User: A single tryptophan stands among the mostly greasy side chains at this site on a PRELI/MSF1 domain-containing protein from Digenea.

The target: MSPVGITQTLGFTWDYVASLFWHRYPNPFSKHVLTEDVLERRILPNARLYTKRLLLKQGLGKFPVWLQRFLSGTRELVIEESIMDMREKRVEIVTRNIGSLGKYATVIEYCAYTPGTTVPPTTLITRSLFIESNLSSTIRSPLTYFLSHRYRSTAKASLSGYEYVCNLHNTRTIRTQTDSSMSSRSKVSETIKTAARSRGREIREFSSNARPRVVMADSGPLDRN

The starting minibinder: MEYVEHGIKIIEGIVDNDPNLNKEELEVLILILAYVMEDADEENKDKIMKLIPKVKKLLEKKE

Predicted starting complex, target first:
Amino acid sequence: MSPVGITQTLGFTWDYVASLFWHRYPNPFSKHVLTEDVLERRILPNARLYTKRLLLKQGLGKFPVWLQRFLSGTRELVIEESIMDMREKRVEIVTRNIGSLGKYATVIEYCAYTPGTTVPPTTLITRSLFIESNLSSTIRSPLTYFLSHRYRSTAKASLSGYEYVCNLHNTRTIRTQTDSSMSSRSKVSETIKTAARSRGREIREFSSNARPRVVMADSGPLDRN
Amino acid sequence: MEYVEHGIKIIEGIVDNDPNLNKEELEVLILILAYVMEDADEENKDKIMKLIPKVKKLLEKKE
Repeated sequence: MSPVGITQTLGFTWDYVASLFWHRYPNPFSKHVLTEDVLERRILPNARLYTKRLLLKQGLGKFPVWLQRFLSGTRELVIEESIMDMREKRVEIVTRNIGSLGKYATVIEYCAYTPGTTVPPTTLITRSLFIESNLSSTIRSPLTYFLSHRYRSTAKASLSGYEYVCNLHNTRTIRTQTDSSMSSRSKVSETIKTAARSRGREIREFSSNARPRVVMADSGPLDRN
Repeated sequence: MEYVEHGIKIIEGIVDNDPNLNKEELEVLILILAYVMEDADEENKDKIMKLIPKVKKLLEKKE
């Protein structure tokens, strides 16, 4: 099966988008992401930031008890590896499933964030999905079909979540972007300031994540702008 | 939701017409149905819930 490829555009500058990369969860479109654990972080040559994270994603189906027991491994554990290059303005991300789904198939996503070519400046997001399995073509074909279609929905949700976070924090972009694009600046700025103060001390309720990483990452990356 | 309806028909056809599915393949079919269930409307969820026991019965014969 050919890989699924998706191109998306996020209506903010690359520098702004990158500054919020570590705050992109939680958001209303990512309720199924339960935890995000940094397993490893290193500075590579040429000032690149390598990060390896473990993401725990909740299985979302409501199923009979026997099926839930059978699907006890439907919890989605994902390894995310990323390289953030502030000099070349590129974030590259590779994710792969490592939970019990991995017994049957390896699902790998490559994603890159680069500056878009439009005016006003935007961020280009390119995504590719690869599905590998040793299953017969009889099963591999429908598996690939469903995962590919689900992936397109997931990518749309991911974009919407990132847009939400970017809009929430837009006050900082105003200070680093052209003023000519700020016709509704006071309204957007006030909304962001209010939301930022609320999130600075709280974890979003519907993410069920008890970790305060959003608070710590929010203050760190945004200050580096 | 067109891909959900199409996908259900594909799996029904596999279950009805491929008697040599092994245990692992049957387990993957159940997993696929669980994924599709999350995207299904109520009508298609009902179809999936009827199909899952068929696959379960086939899986039990392999054990």

How should I read what follows?

Expert: Structures and binding effects alike are computed, not measured, and may be mistaken. Each design alters the running best. Changes are always in the binder, and the residues they touch are the target's.

User: Take V to A at position 28, I to H at position 30 and E to D at position 38. V28 touches Y104, L135 and I139, I30 meets F70, and E38 meets L60 and pairs with R150.

Expert: This ranks worse. D38 keeps the salt bridge and H30 adds L71, but A28 reaches only Y104, so lost greasy contact may be responsible.

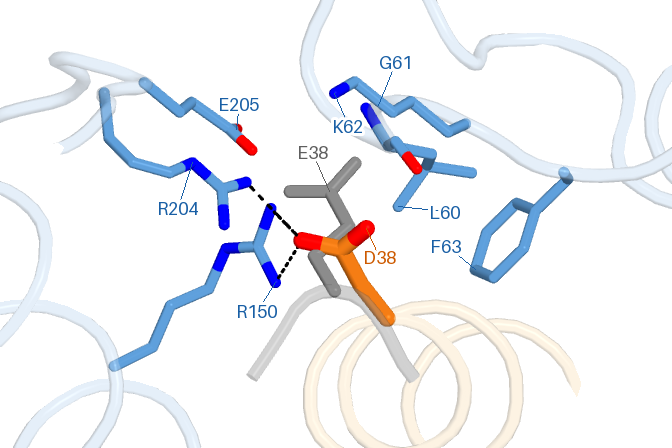
E to D at position 38 near target L60 and R150, with the old side chain gray, the new orange and the target blue. Throughout, dashed lines are the polar contacts of just the one model drawn; the text counts only contacts that most of the models share.

User: What about I to V at position 14, E to K at position 24 and E to Q at position 38? I14 touches T138 and P142, E24 touches Y104 and L135, and E38 pairs with R150.

Expert: The prediction is about level. V14 loses steady contact and Q38 the salt bridge, perhaps offset by backbone hydrogen bonds from K24 to K103 and Q38 to G61.

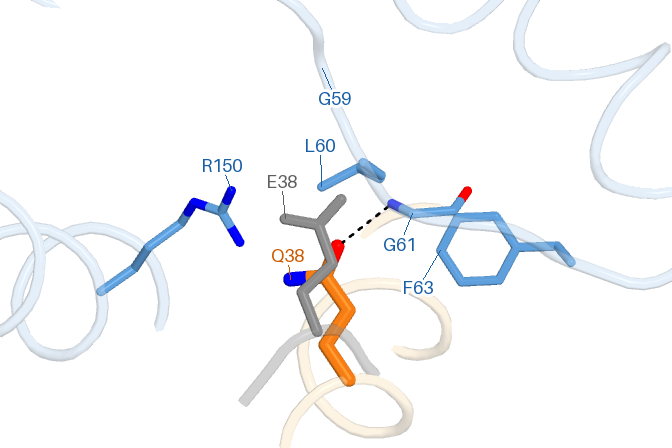
E to Q at position 38, near target G61 and R150.

User: And G to M at position 7 with L to M at position 31? G7 grazes Y145 and F146, while L31 meets L101 and Y104.

Expert: The pair comes out ahead in the prediction and becomes the running best. M31 keeps L101, M7 lies against both rings, and binder H6 gains a hydrogen bond to Y145. Methionine plausibly fills space that glycine leaves empty.

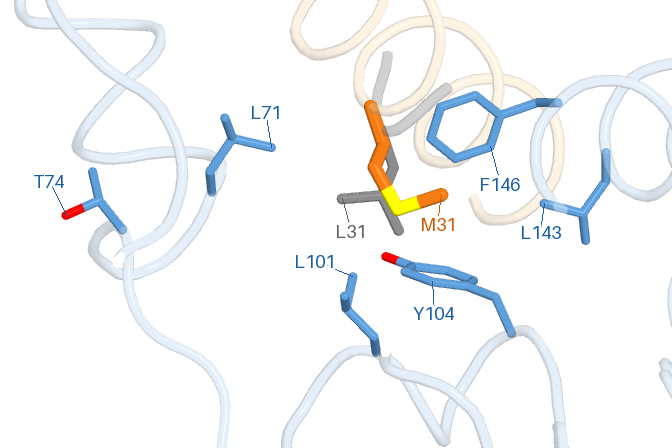
L to M at position 31, near target L101 and Y104.

User: Consider I to K at position 10, I to L at position 14 and L to A at position 21. I10 touches P142 and Y145, I14 meets T138, and L21 brushes I139.

Expert: The calculation disfavors them. L14 and A21 keep similar contacts, but K10 trades Y145 for S141 and H6 loses its hydrogen bond, possibly loosening the hold on Y145.

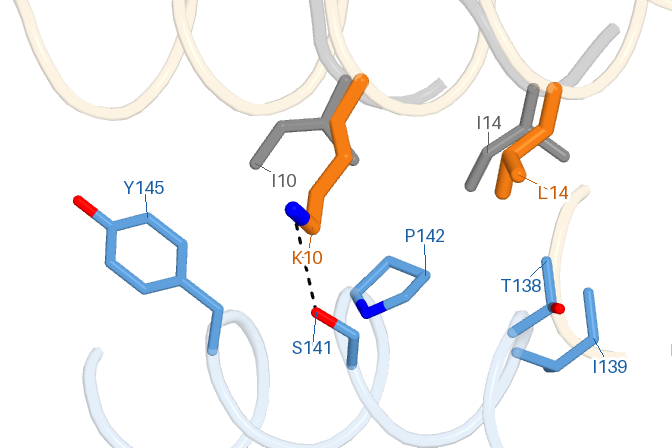
I to K at position 10 and I to L at position 14, near target T138, P142 and Y145.

User: Suppose M to F at position 7, V to T at position 28 and I to M at position 32. M7 covers Y145 and F146, V28 meets Y104, I139 and L143, and I32 meets F146.

Expert: That ranks far worse. F7 adds P142, T28 trades L143 for L135, and M32 moves from F146 to L143. A stiff ring or a hydroxyl may fit this greasy surface poorly.

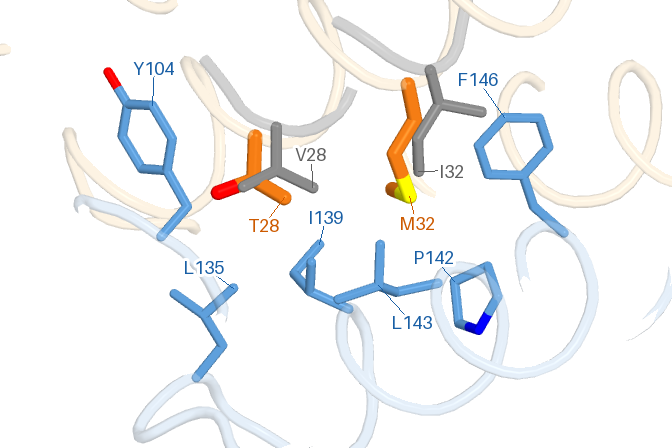
V to T at position 28 and I to M at position 32, near target L143 and F146.

User: How about I to Y at position 32 and A to F at position 34? I32 rests against F146, and A34 only skims L60, F63, L67 and L71.

Expert: They are predicted to diminish binding greatly. Y32 leaves F146 and hydrogen-bonds to the backbone of I139 and L143, while F34 meets F63, P64 and L67. Despite the added contacts, the rings may be too bulky.

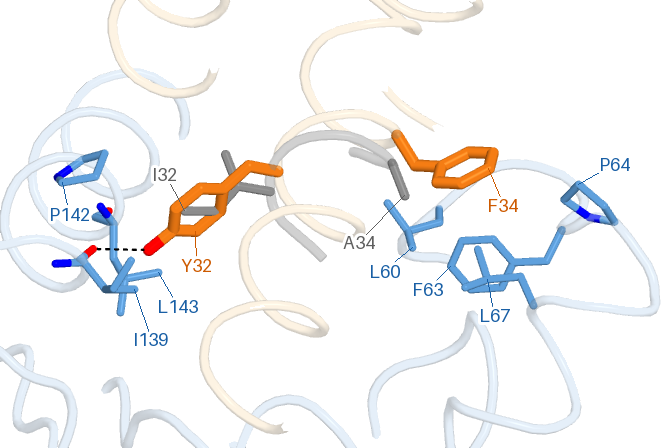
I to Y at position 32 and A to F at position 34, near target F63, I139 and L143.

User: Try Y to A at position 3 and L to E at position 59. Y3 touches Y145 and H149, and L59 touches F70.

Expert: The design falls far behind in the prediction. A3 keeps only H149 and E59 has no steady partner, so both probably uncover aromatic surface.

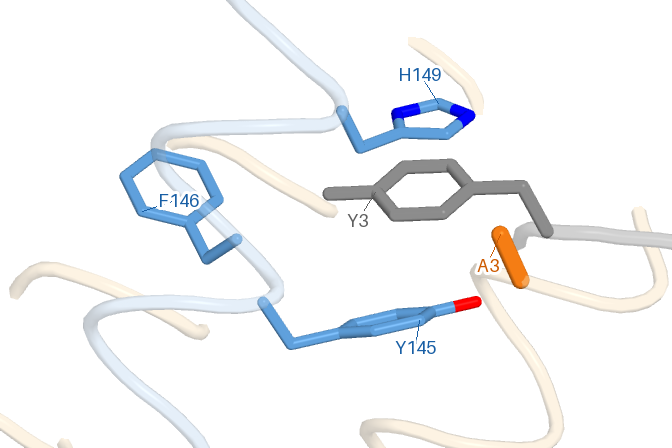
Y to A at position 3, near target Y145 and H149.

User: What if I to Y at position 32 comes with E to I at position 38? I32 meets F146, and E38 now lies against L60 and F63.

Expert: It is far inferior by the score. I38 keeps only L60, and Y32 again abandons F146. That repeat casts suspicion on tyrosine, without isolating it.

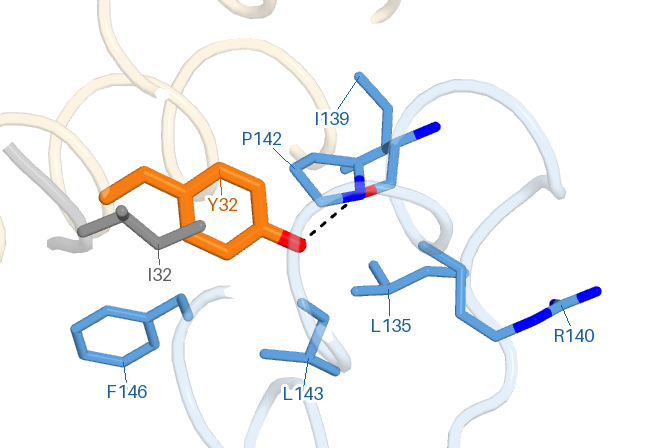
I to Y at position 32, near target I139, L143 and F146.

User: And Y to T at position 3 with A to M at position 34? Y3 meets Y145 and H149, while A34 hardly reaches the target.

Expert: These rank worse. M34 gains F63, but T3 loses Y145, probably being too short to replace a ring.

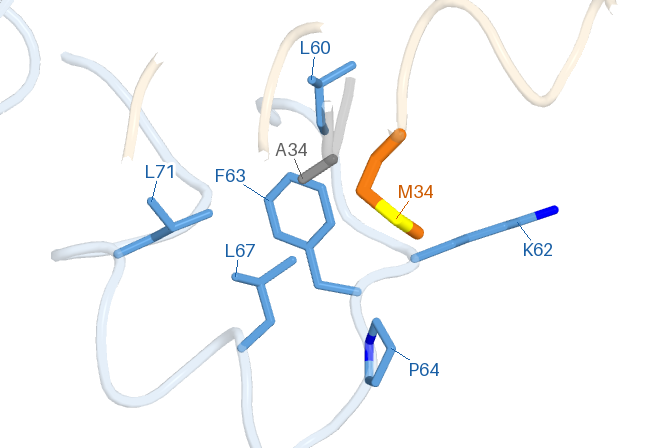
A to M at position 34, near target F63 and L67.

User: Take A to N at position 34 and K to V at position 56. A34 makes only glancing contact, and K56 lies against W66.

Expert: Favored by the calculation, this becomes the running best. N34 meets L67 and V56 meets F70. Compact asparagine may fit where larger residues struggle, or valine may suit the aromatic patch.

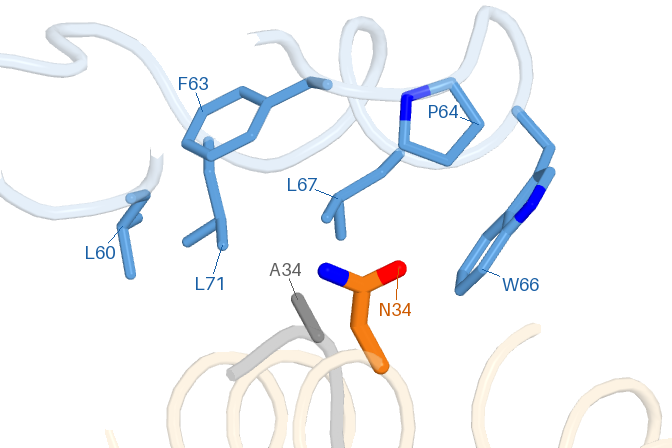
A to N at position 34, near target F63 and L67.

User: How do M to I at position 7 and E to K at position 25 fare? M7 covers Y145 and F146, while E25 touches L135 and I139 and hydrogen-bonds to S136.

Expert: They come out far behind in the prediction. I7 keeps both rings, but K25 retains only I139. Lysine cannot accept hydrogen bonds as glutamate does, a likely cost.

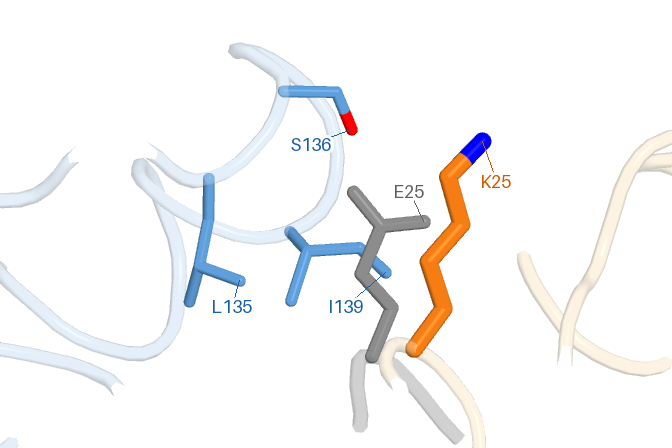
E to K at position 25, near target S136 and I139.

User: Consider E to K at position 27 and I to A at position 32. E27 touches L71, pairs with K103 and hydrogen-bonds to Y104, while I32 meets F146.

Expert: Predicted binding diminishes sharply. K27 keeps L71 and bonds to the F70 backbone, but loses K103 and Y104. Charge reversal may repel K103, and A32, though still touching F146, fills less space.

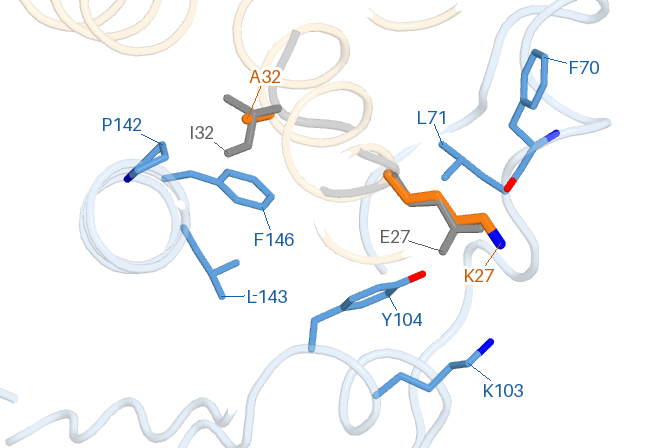
E to K at position 27 and I to A at position 32, near target K103, Y104 and F146.

User: What about Y to L at position 3 and V to R at position 28? Y3 touches Y145 and H149, and V28 sits among Y104, I139 and L143.

Expert: This ranks far worse, and the binder cannot be placed reliably, so new contacts are unknown. A long, charged arginine plausibly disrupts that greasy pocket.

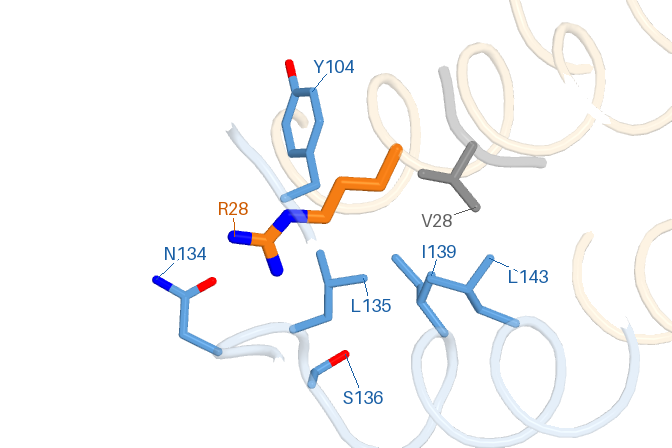
V to R at position 28, near target Y104, I139 and L143.

User: Suppose E to I at position 24 and M to Y at position 31. E24 touches Y104, and M31 now meets L60 and L71.

Expert: The ranking is essentially unchanged. I24 adds L135, while Y31 trades L71 for F146 and a hydrogen bond to R150. Gains and losses may cancel.

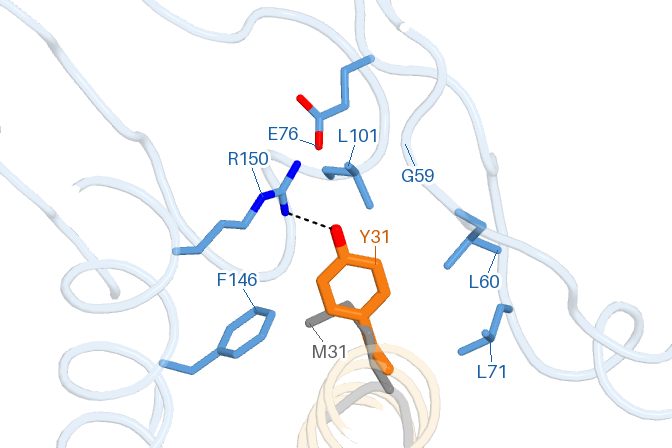
M to Y at position 31, near target L60, F146 and R150.

User: And V to D at position 28 with V to I at position 56? V28 meets Y104, I139 and L143, and V56 meets F70.

Expert: The result is inferior by the score, and the binder shifts. I56 keeps F70, but D28 loses L143. Burying a charge is the likelier problem.

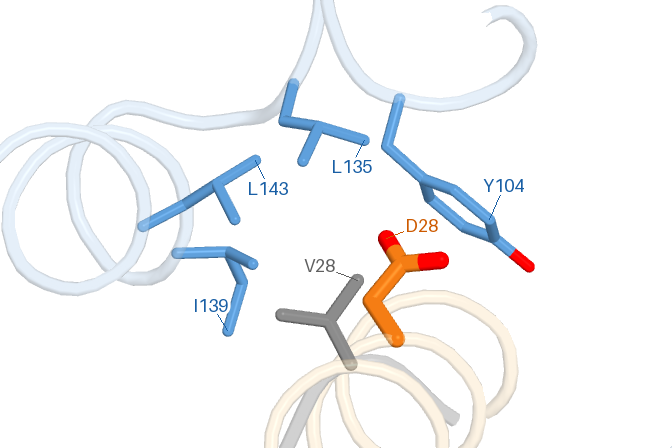
V to D at position 28, near target Y104, I139 and L143.

User: Try Y to F at position 3, D to H at position 18 and E to I at position 24. Y3 touches Y145 and H149, D18 grazes T138, and E24 meets Y104.

Expert: Together they are predicted to boost binding, giving a new running best. F3 adds F146, H18 settles against T138, and I24 keeps Y104. Fuller nonpolar contact may help, though no change earns sole credit.

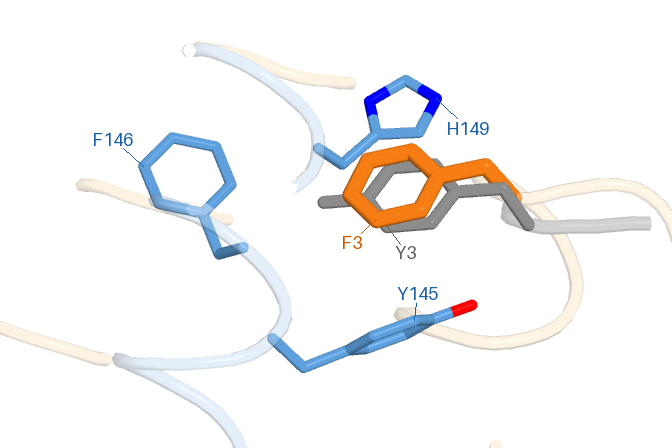
Y to F at position 3, near target Y145, F146 and H149.

User: What about F to N at position 3 and H to L at position 18? F3 spans Y145, F146 and H149, and H18 meets T138.

Expert: The calculation strongly disfavors them. N3 hydrogen-bonds to Y145 but loses F146, and L18 has no steady contact. One polar bond seems a poor substitute for ring packing.

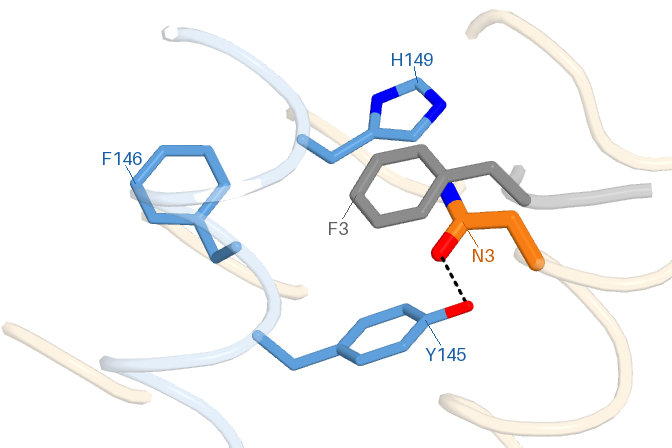
F to N at position 3, near target Y145, F146 and H149.

User: Which design is best overall?

Expert: It carries F3, M7, H18, I24, M31, N34 and V56, and ranks far better than the start, with a confidently predicted interface.

Its sequence: MEFVEHMIKIIEGIVDNHPNLNKIELEVLIMILNYVMEDADEENKDKIMKLIPKVVKLLEKKE

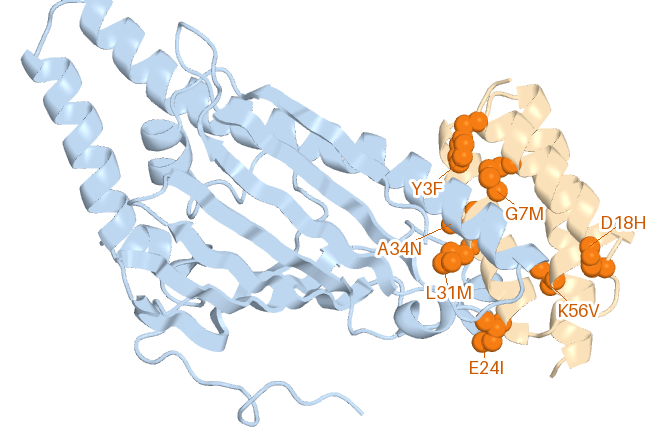
The final complex, with the target pale blue, the binder pale orange and side chains differing from the start as orange spheres.

User: So what does this target want?

Expert: The predictions favor an aromatic ring at binder position 3, methionine at 7 and isoleucine at 10 along target Y145 and its neighbors. They favor medium, branched, greasy V28 and I32 against target I139, L143 and F146, and nonpolar 56 and 59 against F70. Glutamates at 25 and 27 suit target S136, K103 and Y104, and compact asparagine suits position 34, while 24 and 31 look more tolerant.

They disfavor losing the ring at 3, charge at 28, resizing 32, bulk at 34 and lysine at 25 or 27. Since changes come in groups, each preference remains an inference.